# Fitting a helical minibinder to a NifU domain

How does a small protein cover a surface where greasy side chains lie beside charged ones? Burying a leucine or isoleucine is usually favorable, but burying a charge costs energy unless a partner replaces the water it loses. This is the problem posed by our site on the bacterial NIF system FeS cluster assembly NifU N-terminal domain-containing protein. Every structure and outcome here is a computational prediction, with no experimental measurement behind it.

The target sequence: MRSPKHFGRMNNPTSAVCIKGPCGDEMEFYLVINDGIIEEVKFYTDGCISTIACGEVAARLAQGKSINEVLDISPGKVKQILKELPQTHSHCSILAVCTLHRAVADFLLKNKF

The starting minibinder, 79 residues long: NEEEEEEEEELELRESPLRMFRKFLKRLLPIRKARKSEGTKKAIRKLIKDIREFIKKYSDVMSPEDKRAFYEIIEALEN

Structure prediction before any mutation:
Amino acid sequence: MRSPKHFGRMNNPTSAVCIKGPCGDEMEFYLVINDGIIEEVKFYTDGCISTIACGEVAARLAQGKSINEVLDISPGKVKQILKELPQTHSHCSILAVCTLHRAVADFLLKNKF
Amino acid sequence: NEEEEEEEEELELRESPLRMFRKFLKRLLPIRKARKSEGTKKAIRKLIKDIREFIKKYSDVMSPEDKRAFYEIIEALEN
């Protein structure tokens, strides 16, 4: 697996969330959103290499996409991509996509309707 | 084939609250972009109703965190 380009925390994001998965792993997602487009994505996790890989794939899928496109990203898609990499924990893809979608929710819900 | 079908079914069952969360969020997108109108207000009321019905129907298989996420959507829409 390549070095994760999206691993790390972000200062002054448009949205940020931290989600604890059922296994105890935590994942954070940070988004910069302009005009409905995801311009920057960062994630951080205290999980294992598989959790980092899932977060990176979710971030790469989200980079440059519209909010609508990001909401179509599924744990199955992340898992499918990682079939080319060592992967032993399917719950990691669920955590990554859940956290990503919660970050989108943070943006949508804190702005006025 | 059969192994793939079993894996997809198991993933869908484990993802039910996540799938519905995604679907409700997608319904927010046109509401967020829409000019304030009676049609937009009607869509908001319908979305709130649908979220509440989902929580009521599936409460026993939702974690407290899942329920909180759905209630956050309702609270934002009611403001």

The binder's first helix runs from target Ile94 and Cys98, past Leu71 and Ala105, to Leu108 and Phe113, forming salt bridges with target Asp72 on the way. Its third helix lies against target Arg102 and Leu109. All mutations are in the binder, and each trial is built on and compared with the best design so far.

## The helix ends and the middle of the first helix

What happens with p.Arg32Ile/p.Ala76Phe, near the ends of the first and third helices? The design ranks better, and both mutations are carried forward. Ile32 keeps the arginine's contacts with target Leu108 and Phe113 but gives up Phe107. Phe76 rests on target Leu109, whereas alanine also touched Phe113. Elsewhere, binder Arg22 loses its salt bridge to target Asp72, and binder Leu28 leaves target Phe113. Nonpolar side chains plausibly suit this greasy patch, though the mutations share the credit.

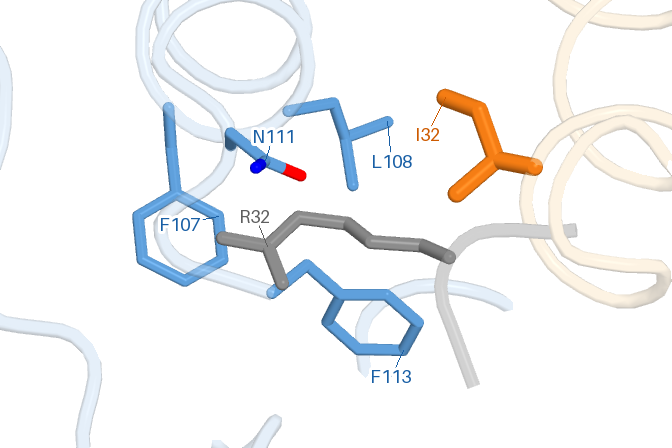
Close-up of p.Arg32Ile, with the old side chain gray, the new one orange, and target Phe107, Leu108, Asn111 and Phe113 blue. Here and below, any dashes link polar atoms that lie close in one sampled model; the discussion ignores those that don't recur across predictions.

How does p.Pro17Gln/p.Phe21Gln/p.Leu29Trp/p.Ile73Met fare? It ranks worse. Phe21 lay against target Arg102 and Ala105, while Gln21 offers a hydrogen bond to that arginine instead. Position 29 moves from target Asn68 and Leu71 to Ile67 and Leu108, Met73 settles onto target Leu109, and position 17 has no stable partner. Other contacts appear, including the Arg22 salt bridge, so losing the ring at 21 or the leucine's fit may outweigh these gains.

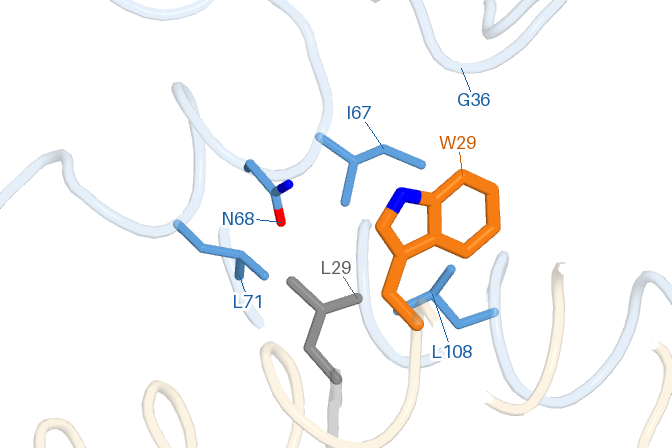
The p.Leu29Trp mutation beside target Ile67, Asn68, Leu71 and Leu108.

What about p.Arg14Lys/p.Arg19Met/p.Leu25Ser/p.Glu72Tyr? This ranks far lower, and the binder cannot be reliably placed on the target. Leu25 had covered target Leu71 and Ala105, while binder Glu72 only grazed target Leu109 and neither arginine had a lasting contact. The likeliest culprit is serine, too small and polar to replace leucine at the center of the interface.

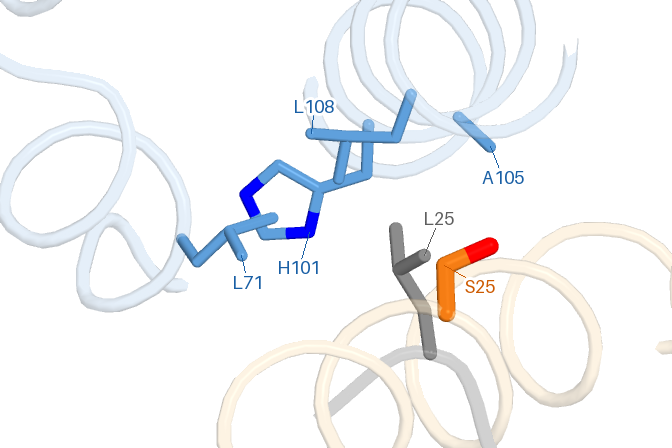
The p.Leu25Ser mutation laid onto the earlier pose, with target Leu71, His101, Ala105 and Leu108.

Suppose two rings become aliphatic chains, in p.Phe21Met/p.Phe76Leu? The result ranks far worse, with no dependable model of the complex. Phe21 had met target Arg102 and Ala105, and Phe76 target Leu109. Both replacements are hydrophobic, which suggests that shape or size also matters at one or both positions.

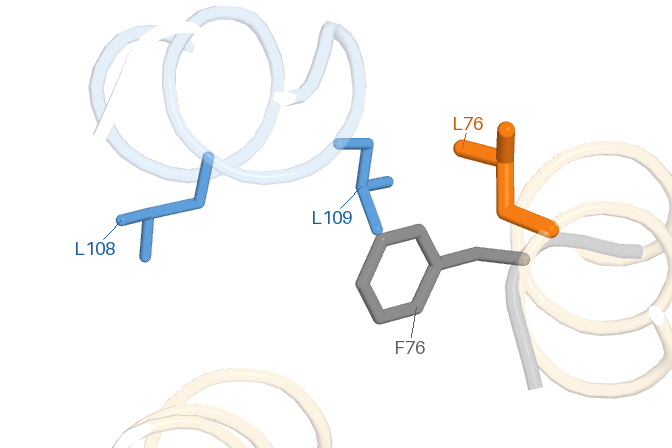
The p.Phe76Leu mutation superimposed on the earlier pose near target Leu108 and Leu109.

Where does p.Glu15Arg/p.Leu18Val/p.Lys26Tyr, all in the first helix, land? It ranks far lower, and its placement is uncertain. Leu18 had touched target Ile94 and Cys98, and Lys26 target Leu71, while Glu15 had no regular partner. Valine shortens the reach at 18 and tyrosine removes a positive charge near target Asp72, but the contacts cannot single out a cause.

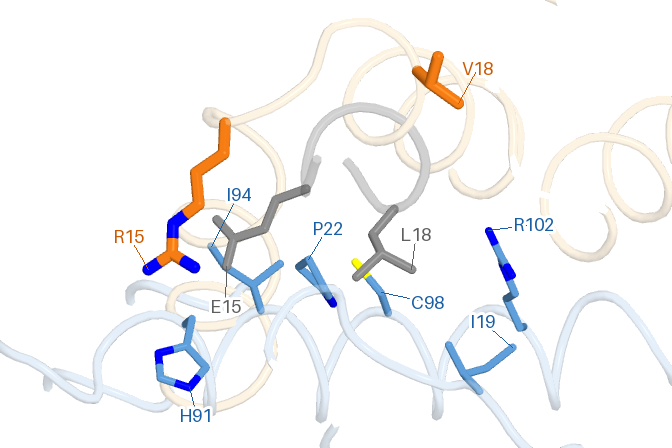
The p.Leu18Val/p.Glu15Arg pair laid onto the earlier pose, with target Pro22, His91, Ile94 and Cys98.

What follows from p.Glu10Gln/p.Arg14Asn/p.Pro17Tyr/p.Leu29Asn? The design ranks far worse and finds no convincing position on the target. Of the replaced residues, only Leu29 had consistent contacts, with target Asn68 and Leu71. A polar amide in place of that leucine is therefore the natural suspect.

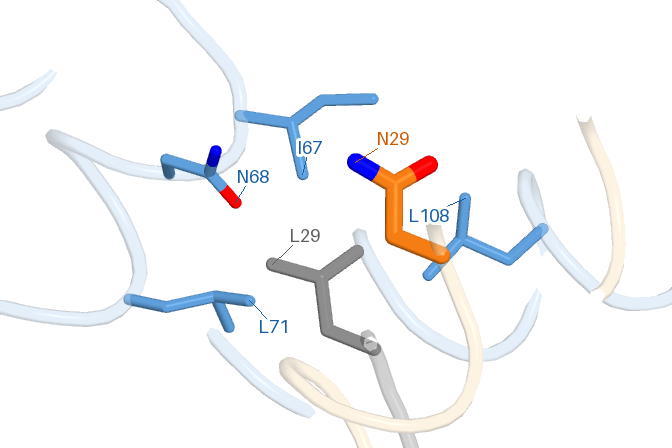
The p.Leu29Asn mutation among target Ile67, Asn68, Leu71 and Leu108.

## The faces toward target Arg102, Leu109 and Leu71

What does more hydrophobic bulk on the third helix, p.Ala69Phe/p.Glu72Ile, do? It ranks lower. Phe69 leans on target Arg102 as alanine did, and Ile72 merely brushes target Leu109, like the glutamate before it. Neither finds a new partner, and the contacts leave the decline unexplained.

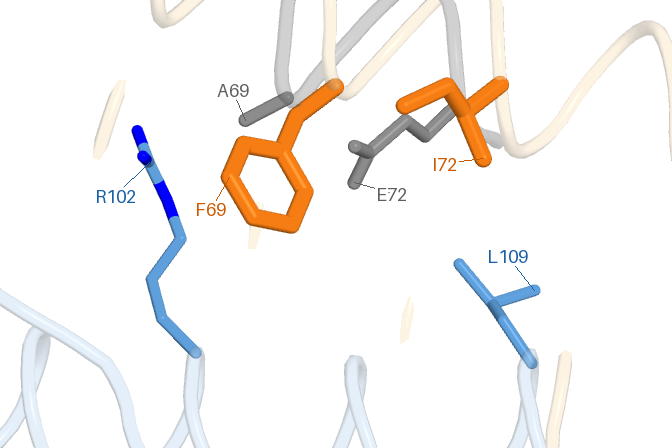
The p.Ala69Phe/p.Glu72Ile pair with target Arg102 and Leu109.

How about p.Leu29Ser/p.Asp66Tyr/p.Phe76Asn, spanning both helices? It ranks far worse, yielding no trustworthy complex. Small polar groups replace the side chains that covered target Leu71 and Leu109, and tyrosine cannot reproduce the salt bridge from binder Asp66 to target Arg102. Any of these losses could contribute.

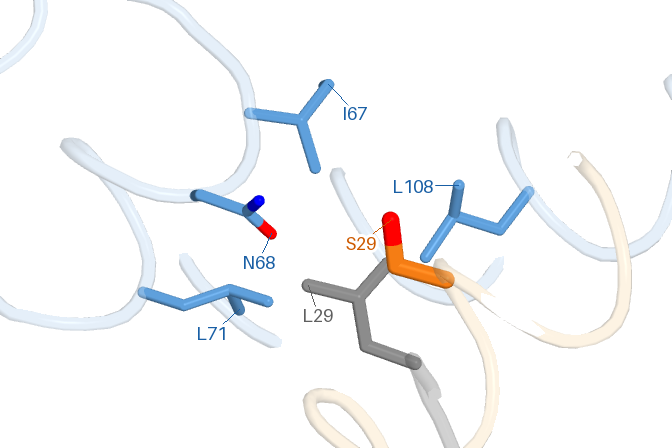
The p.Leu29Ser mutation facing target Ile67, Asn68, Leu71 and Leu108.

What would you expect from p.Arg14His/p.Leu28Val/p.Leu29Arg? This variant ranks worse. Arg29 retains contact with target Leu71, hydrogen-bonds to the backbone of target Asn68 and forms a salt bridge with target Asp72. Val28 loses a faint contact with target Leu109, and position 14 stays unengaged. The binder also shifts, bringing its Leu18 to target Leu95 and its Arg22 to target Val97 and Cys98. Perhaps the new polar bonds do not repay the cost of taking arginine out of water.

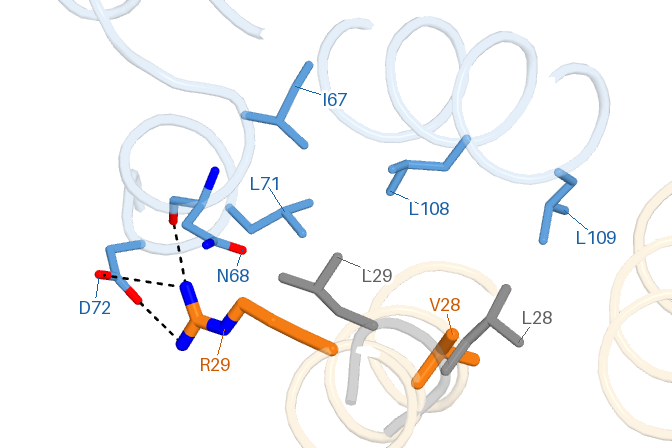
The p.Leu29Arg/p.Leu28Val pair with target Asn68, Leu71, Asp72 and Leu109.

And p.Phe21Asp/p.Lys26Arg/p.Glu72Ile? It ranks far lower, with no reliable bound arrangement. Aspartate might seem a partner for target Arg102, but it removes the ring that covered that residue and target Ala105. This probably matters more than the conservative swap beside target Leu71 or the change at the edge of target Leu109.

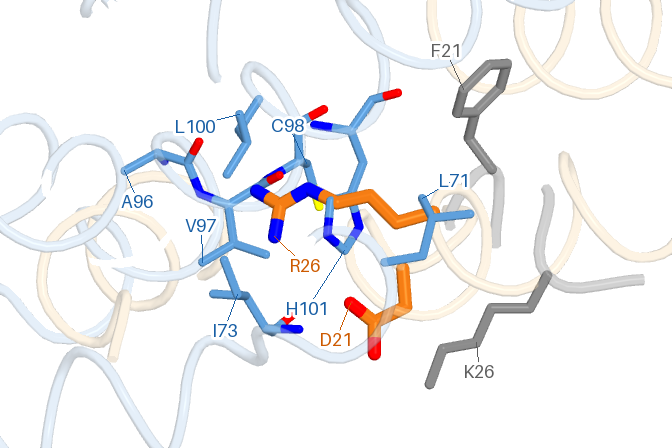
The p.Lys26Arg/p.Phe21Asp pair overlaid on the earlier pose, with target Leu71, Val97, Cys98 and His101.

What comes of p.Lys33Val/p.Phe76Ala? The design ranks worse. Position 33 has no persistent contact before or after, and Ala76 still reaches target Leu109. The likely difference is that a methyl group covers less of that leucine than a ring does.

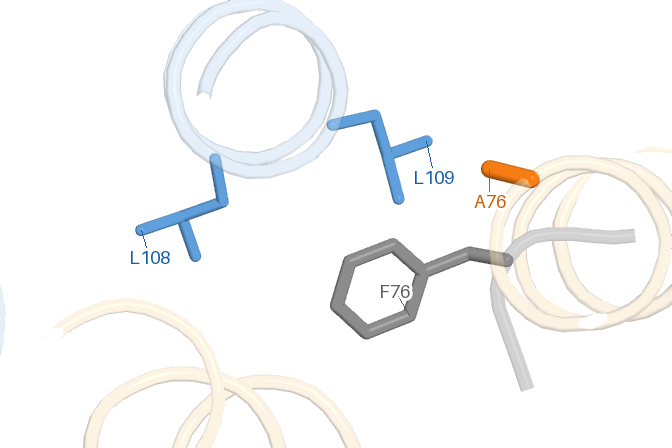
The p.Phe76Ala mutation next to target Leu108 and Leu109.

How does the site respond to p.Phe21Glu/p.Leu25Lys/p.Asp66Gln? The variant ranks far worse and cannot be positioned with confidence. Charges replace the hydrophobic pair around target Ala105, while position 66 loses the charge that paired with target Arg102. The cost of burying the new charges is a reasonable explanation.

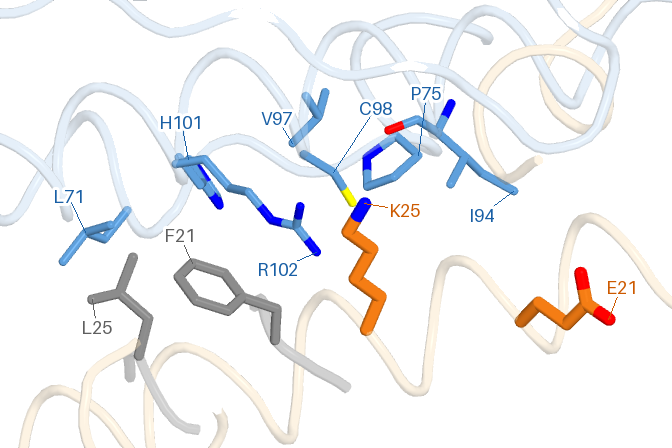
The p.Phe21Glu/p.Leu25Lys pair laid onto the earlier pose, with target Leu71, Cys98, His101 and Arg102.

Where would you place p.Phe21Gly/p.Lys26Met? It ranks far lower, again without a credible complex. Methionine could in principle imitate lysine's contact with target Leu71, though without the charge. Glycine offers no side chain to target Arg102 or Ala105 and tends to destabilize helices, making it the stronger suspect.

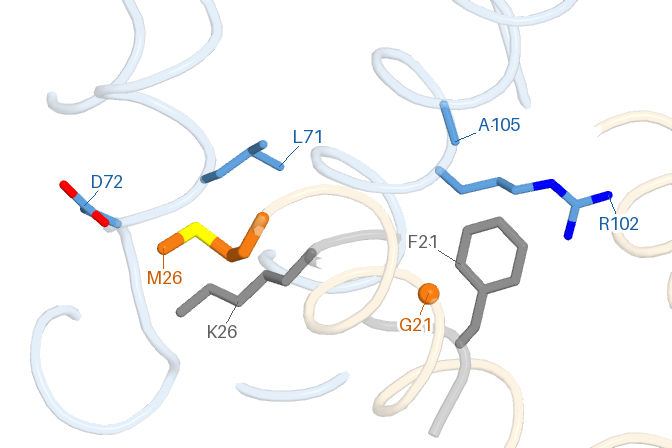
The p.Lys26Met/p.Phe21Gly pair with target Leu71, Asp72, Arg102 and Ala105.

## The rim around target Ile94 and the adjoining core

What is the effect of p.Leu11Thr/p.Arg14Val/p.Arg19Glu/p.Lys33Ser? The design ranks about the same, and the mutations are not kept. None of these first-helix positions holds a steady contact before or after, which probably explains why even a charge reversal is tolerated.

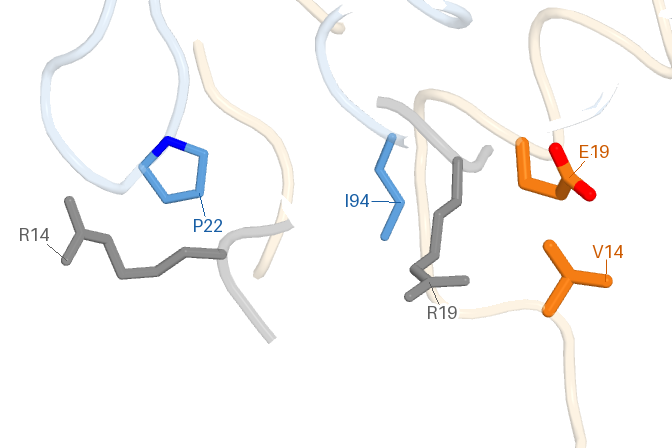
The p.Arg19Glu/p.Arg14Val pair with target Pro22 and Ile94.

How does p.Arg19Val/p.Leu29Phe/p.Asp66Trp/p.Phe76Ile compare? It ranks far worse, and no clear binding mode emerges. Arg19 was unengaged, but the other mutations reshape the side chains facing target Leu71 and Leu109 and remove the acidic partner of target Arg102. Hydrophobicity alone appears to be no substitute for fit.

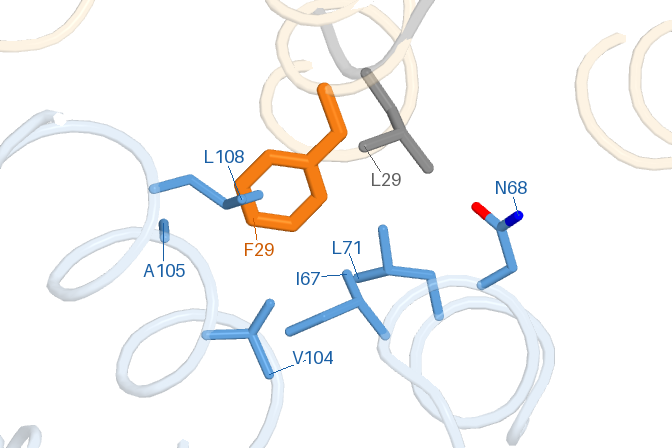
The p.Leu29Phe mutation superimposed on the earlier pose, with target Ile67, Asn68, Leu71 and Leu108.

What do we get from p.Glu15Leu/p.Leu18Tyr/p.Phe76Met? This ranks lower. Unlike the glutamate, Leu15 nestles against target Pro22, His91 and Ile94, and binder Leu11 also reaches that histidine. Tyr18 keeps target Cys98, trades Ile94 for Ile19 and hydrogen-bonds to the backbone of target Lys20. Met76 stays on target Leu109. The lost ring at 76 or the bulk at 18 may outweigh the added contacts.

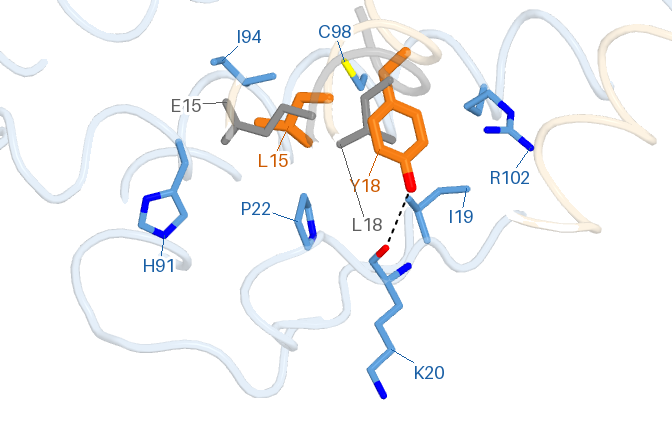
The p.Leu18Tyr/p.Glu15Leu pair with target Ile19, Lys20, Pro22, His91, Ile94 and Cys98.

What do we get from p.Glu15Leu/p.Lys33Asn/p.Glu65Gln? It ranks higher and becomes the best design so far. Leu15 again meets target Pro22, His91 and Ile94. On the third helix, Glu65 only skimmed target Ile19, whereas Gln65 lies against it and hydrogen-bonds to the backbone of target Cys18 and Lys20. An amide both donates and accepts hydrogen bonds, which may suit this strand. Asn33 grazes target Asn68, and binder Arg22 gains target Cys98. Leu15 and Gln65 look the likeliest contributors, but neither is tested alone.

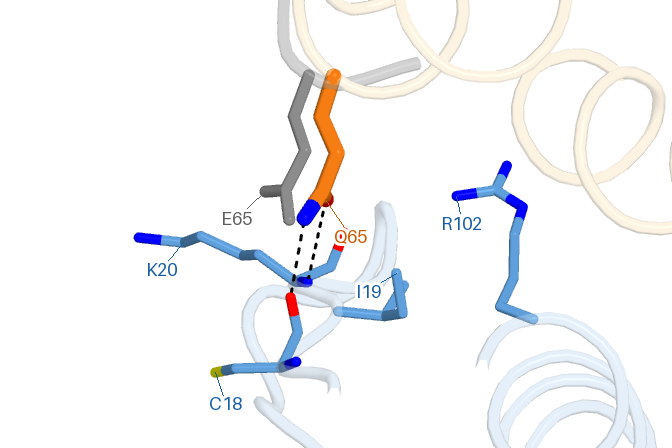
The p.Glu65Gln mutation with target Cys18, Ile19, Lys20 and Arg102.

What difference does p.Phe21Tyr/p.Glu72Asp make? The rank is essentially unchanged, so the best design so far stands. Tyr21 covers target Arg102 and Ala105 as phenylalanine did, and binder Asp72 remains on the fringe of target Leu109. The site seems to accept a hydroxyl when the ring is preserved.

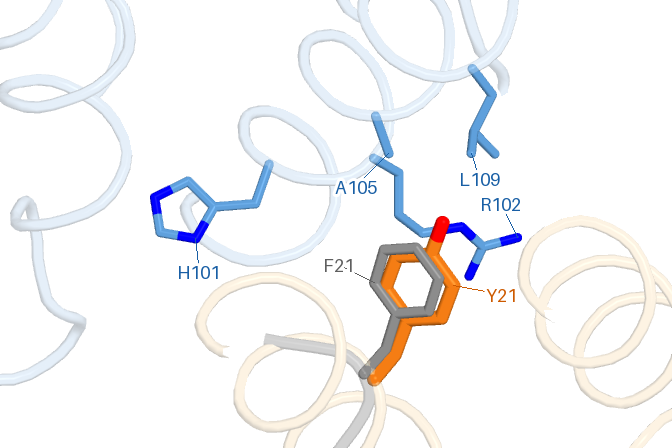
The p.Phe21Tyr mutation with target His101, Arg102, Ala105 and Leu109.

How does p.Leu11Tyr/p.Leu18Thr/p.Arg19Asp/p.Phe21Tyr turn out? It ranks better and is kept. The binder shifts, and Tyr21 adds target His101 to Arg102 and Ala105. Position 11 leaves target Pro22, Cys23 and His91 for Ser90. Where Leu18 pressed on target Cys98, Thr18 only brushes it and target Pro75 and Ile94, and Asp19 drops the arginine's contact with target Ile94. Binder Lys26 gains a hydrogen bond to target Asn68 and contact with target Leu71. Meanwhile binder Leu15 loses target Pro22, and binder Arg22 loses target Cys98 and a hydrogen bond to target His101. The benefit may lie in the new seating as a whole.

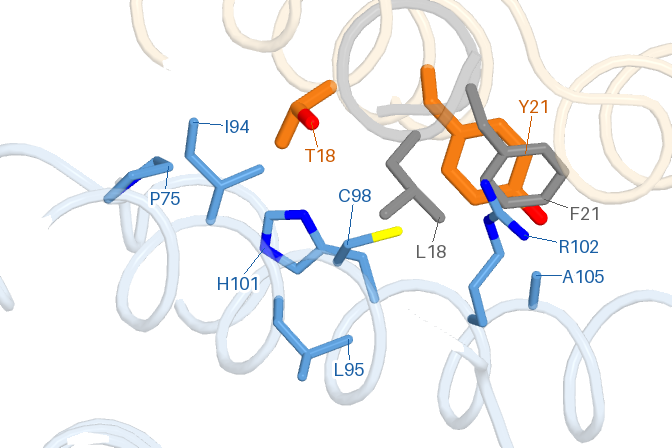
The p.Phe21Tyr/p.Leu18Thr pair with target Pro75, Ile94, Cys98, His101, Arg102 and Ala105.

## The whole interface

That design is the best overall. It ranks far better than the start, has a confidently predicted interface, and carries p.Leu11Tyr/p.Glu15Leu/p.Leu18Thr/p.Arg19Asp/p.Phe21Tyr/p.Arg32Ile/p.Lys33Asn/p.Glu65Gln/p.Ala76Phe.

Its sequence: NEEEEEEEEEYELRLSPTDMYRKFLKRLLPIINARKSEGTKKAIRKLIKDIREFIKKYSDVMSPQDKRAFYEIIEFLEN

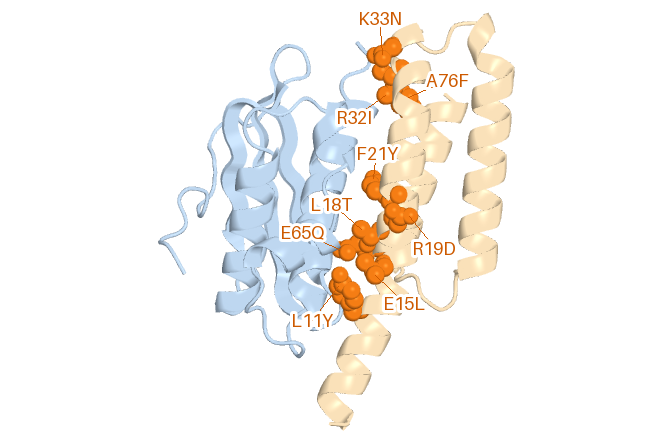
The final complex, with the target pale blue, the binder pale orange and side chains that differ from the start as orange spheres.

So what does this target want? Because mutations always came in groups, preferences at single positions remain inferences. The predictions favor a largely hydrophobic stripe along the binder's first helix: leucine at 15 against target Pro75 and Ile94, phenylalanine or tyrosine at 21 against target Arg102 and Ala105, leucines at 25 and 29 around target Leu71, and isoleucine at 32 against target Leu108 and Phe113. On the third helix they favor a small alanine at 69 and phenylalanine at 76, over target Leu109.

Around that core, they favor matched polar partners: binder Arg22 and Lys26 for target Asp72, binder Asp66 for target Arg102, and binder Gln65 for the backbone of the target's strand. Binder positions 11, 14, 19 and 33 appear more permissive.

They disfavor losing the ring at 21 or 76, placing polar or charged groups at 25 or 29, enlarging 29 to an aromatic, and removing the acid at 66. Several variants gain contacts and still rank lower, so a new contact is best judged together with the packing it displaces.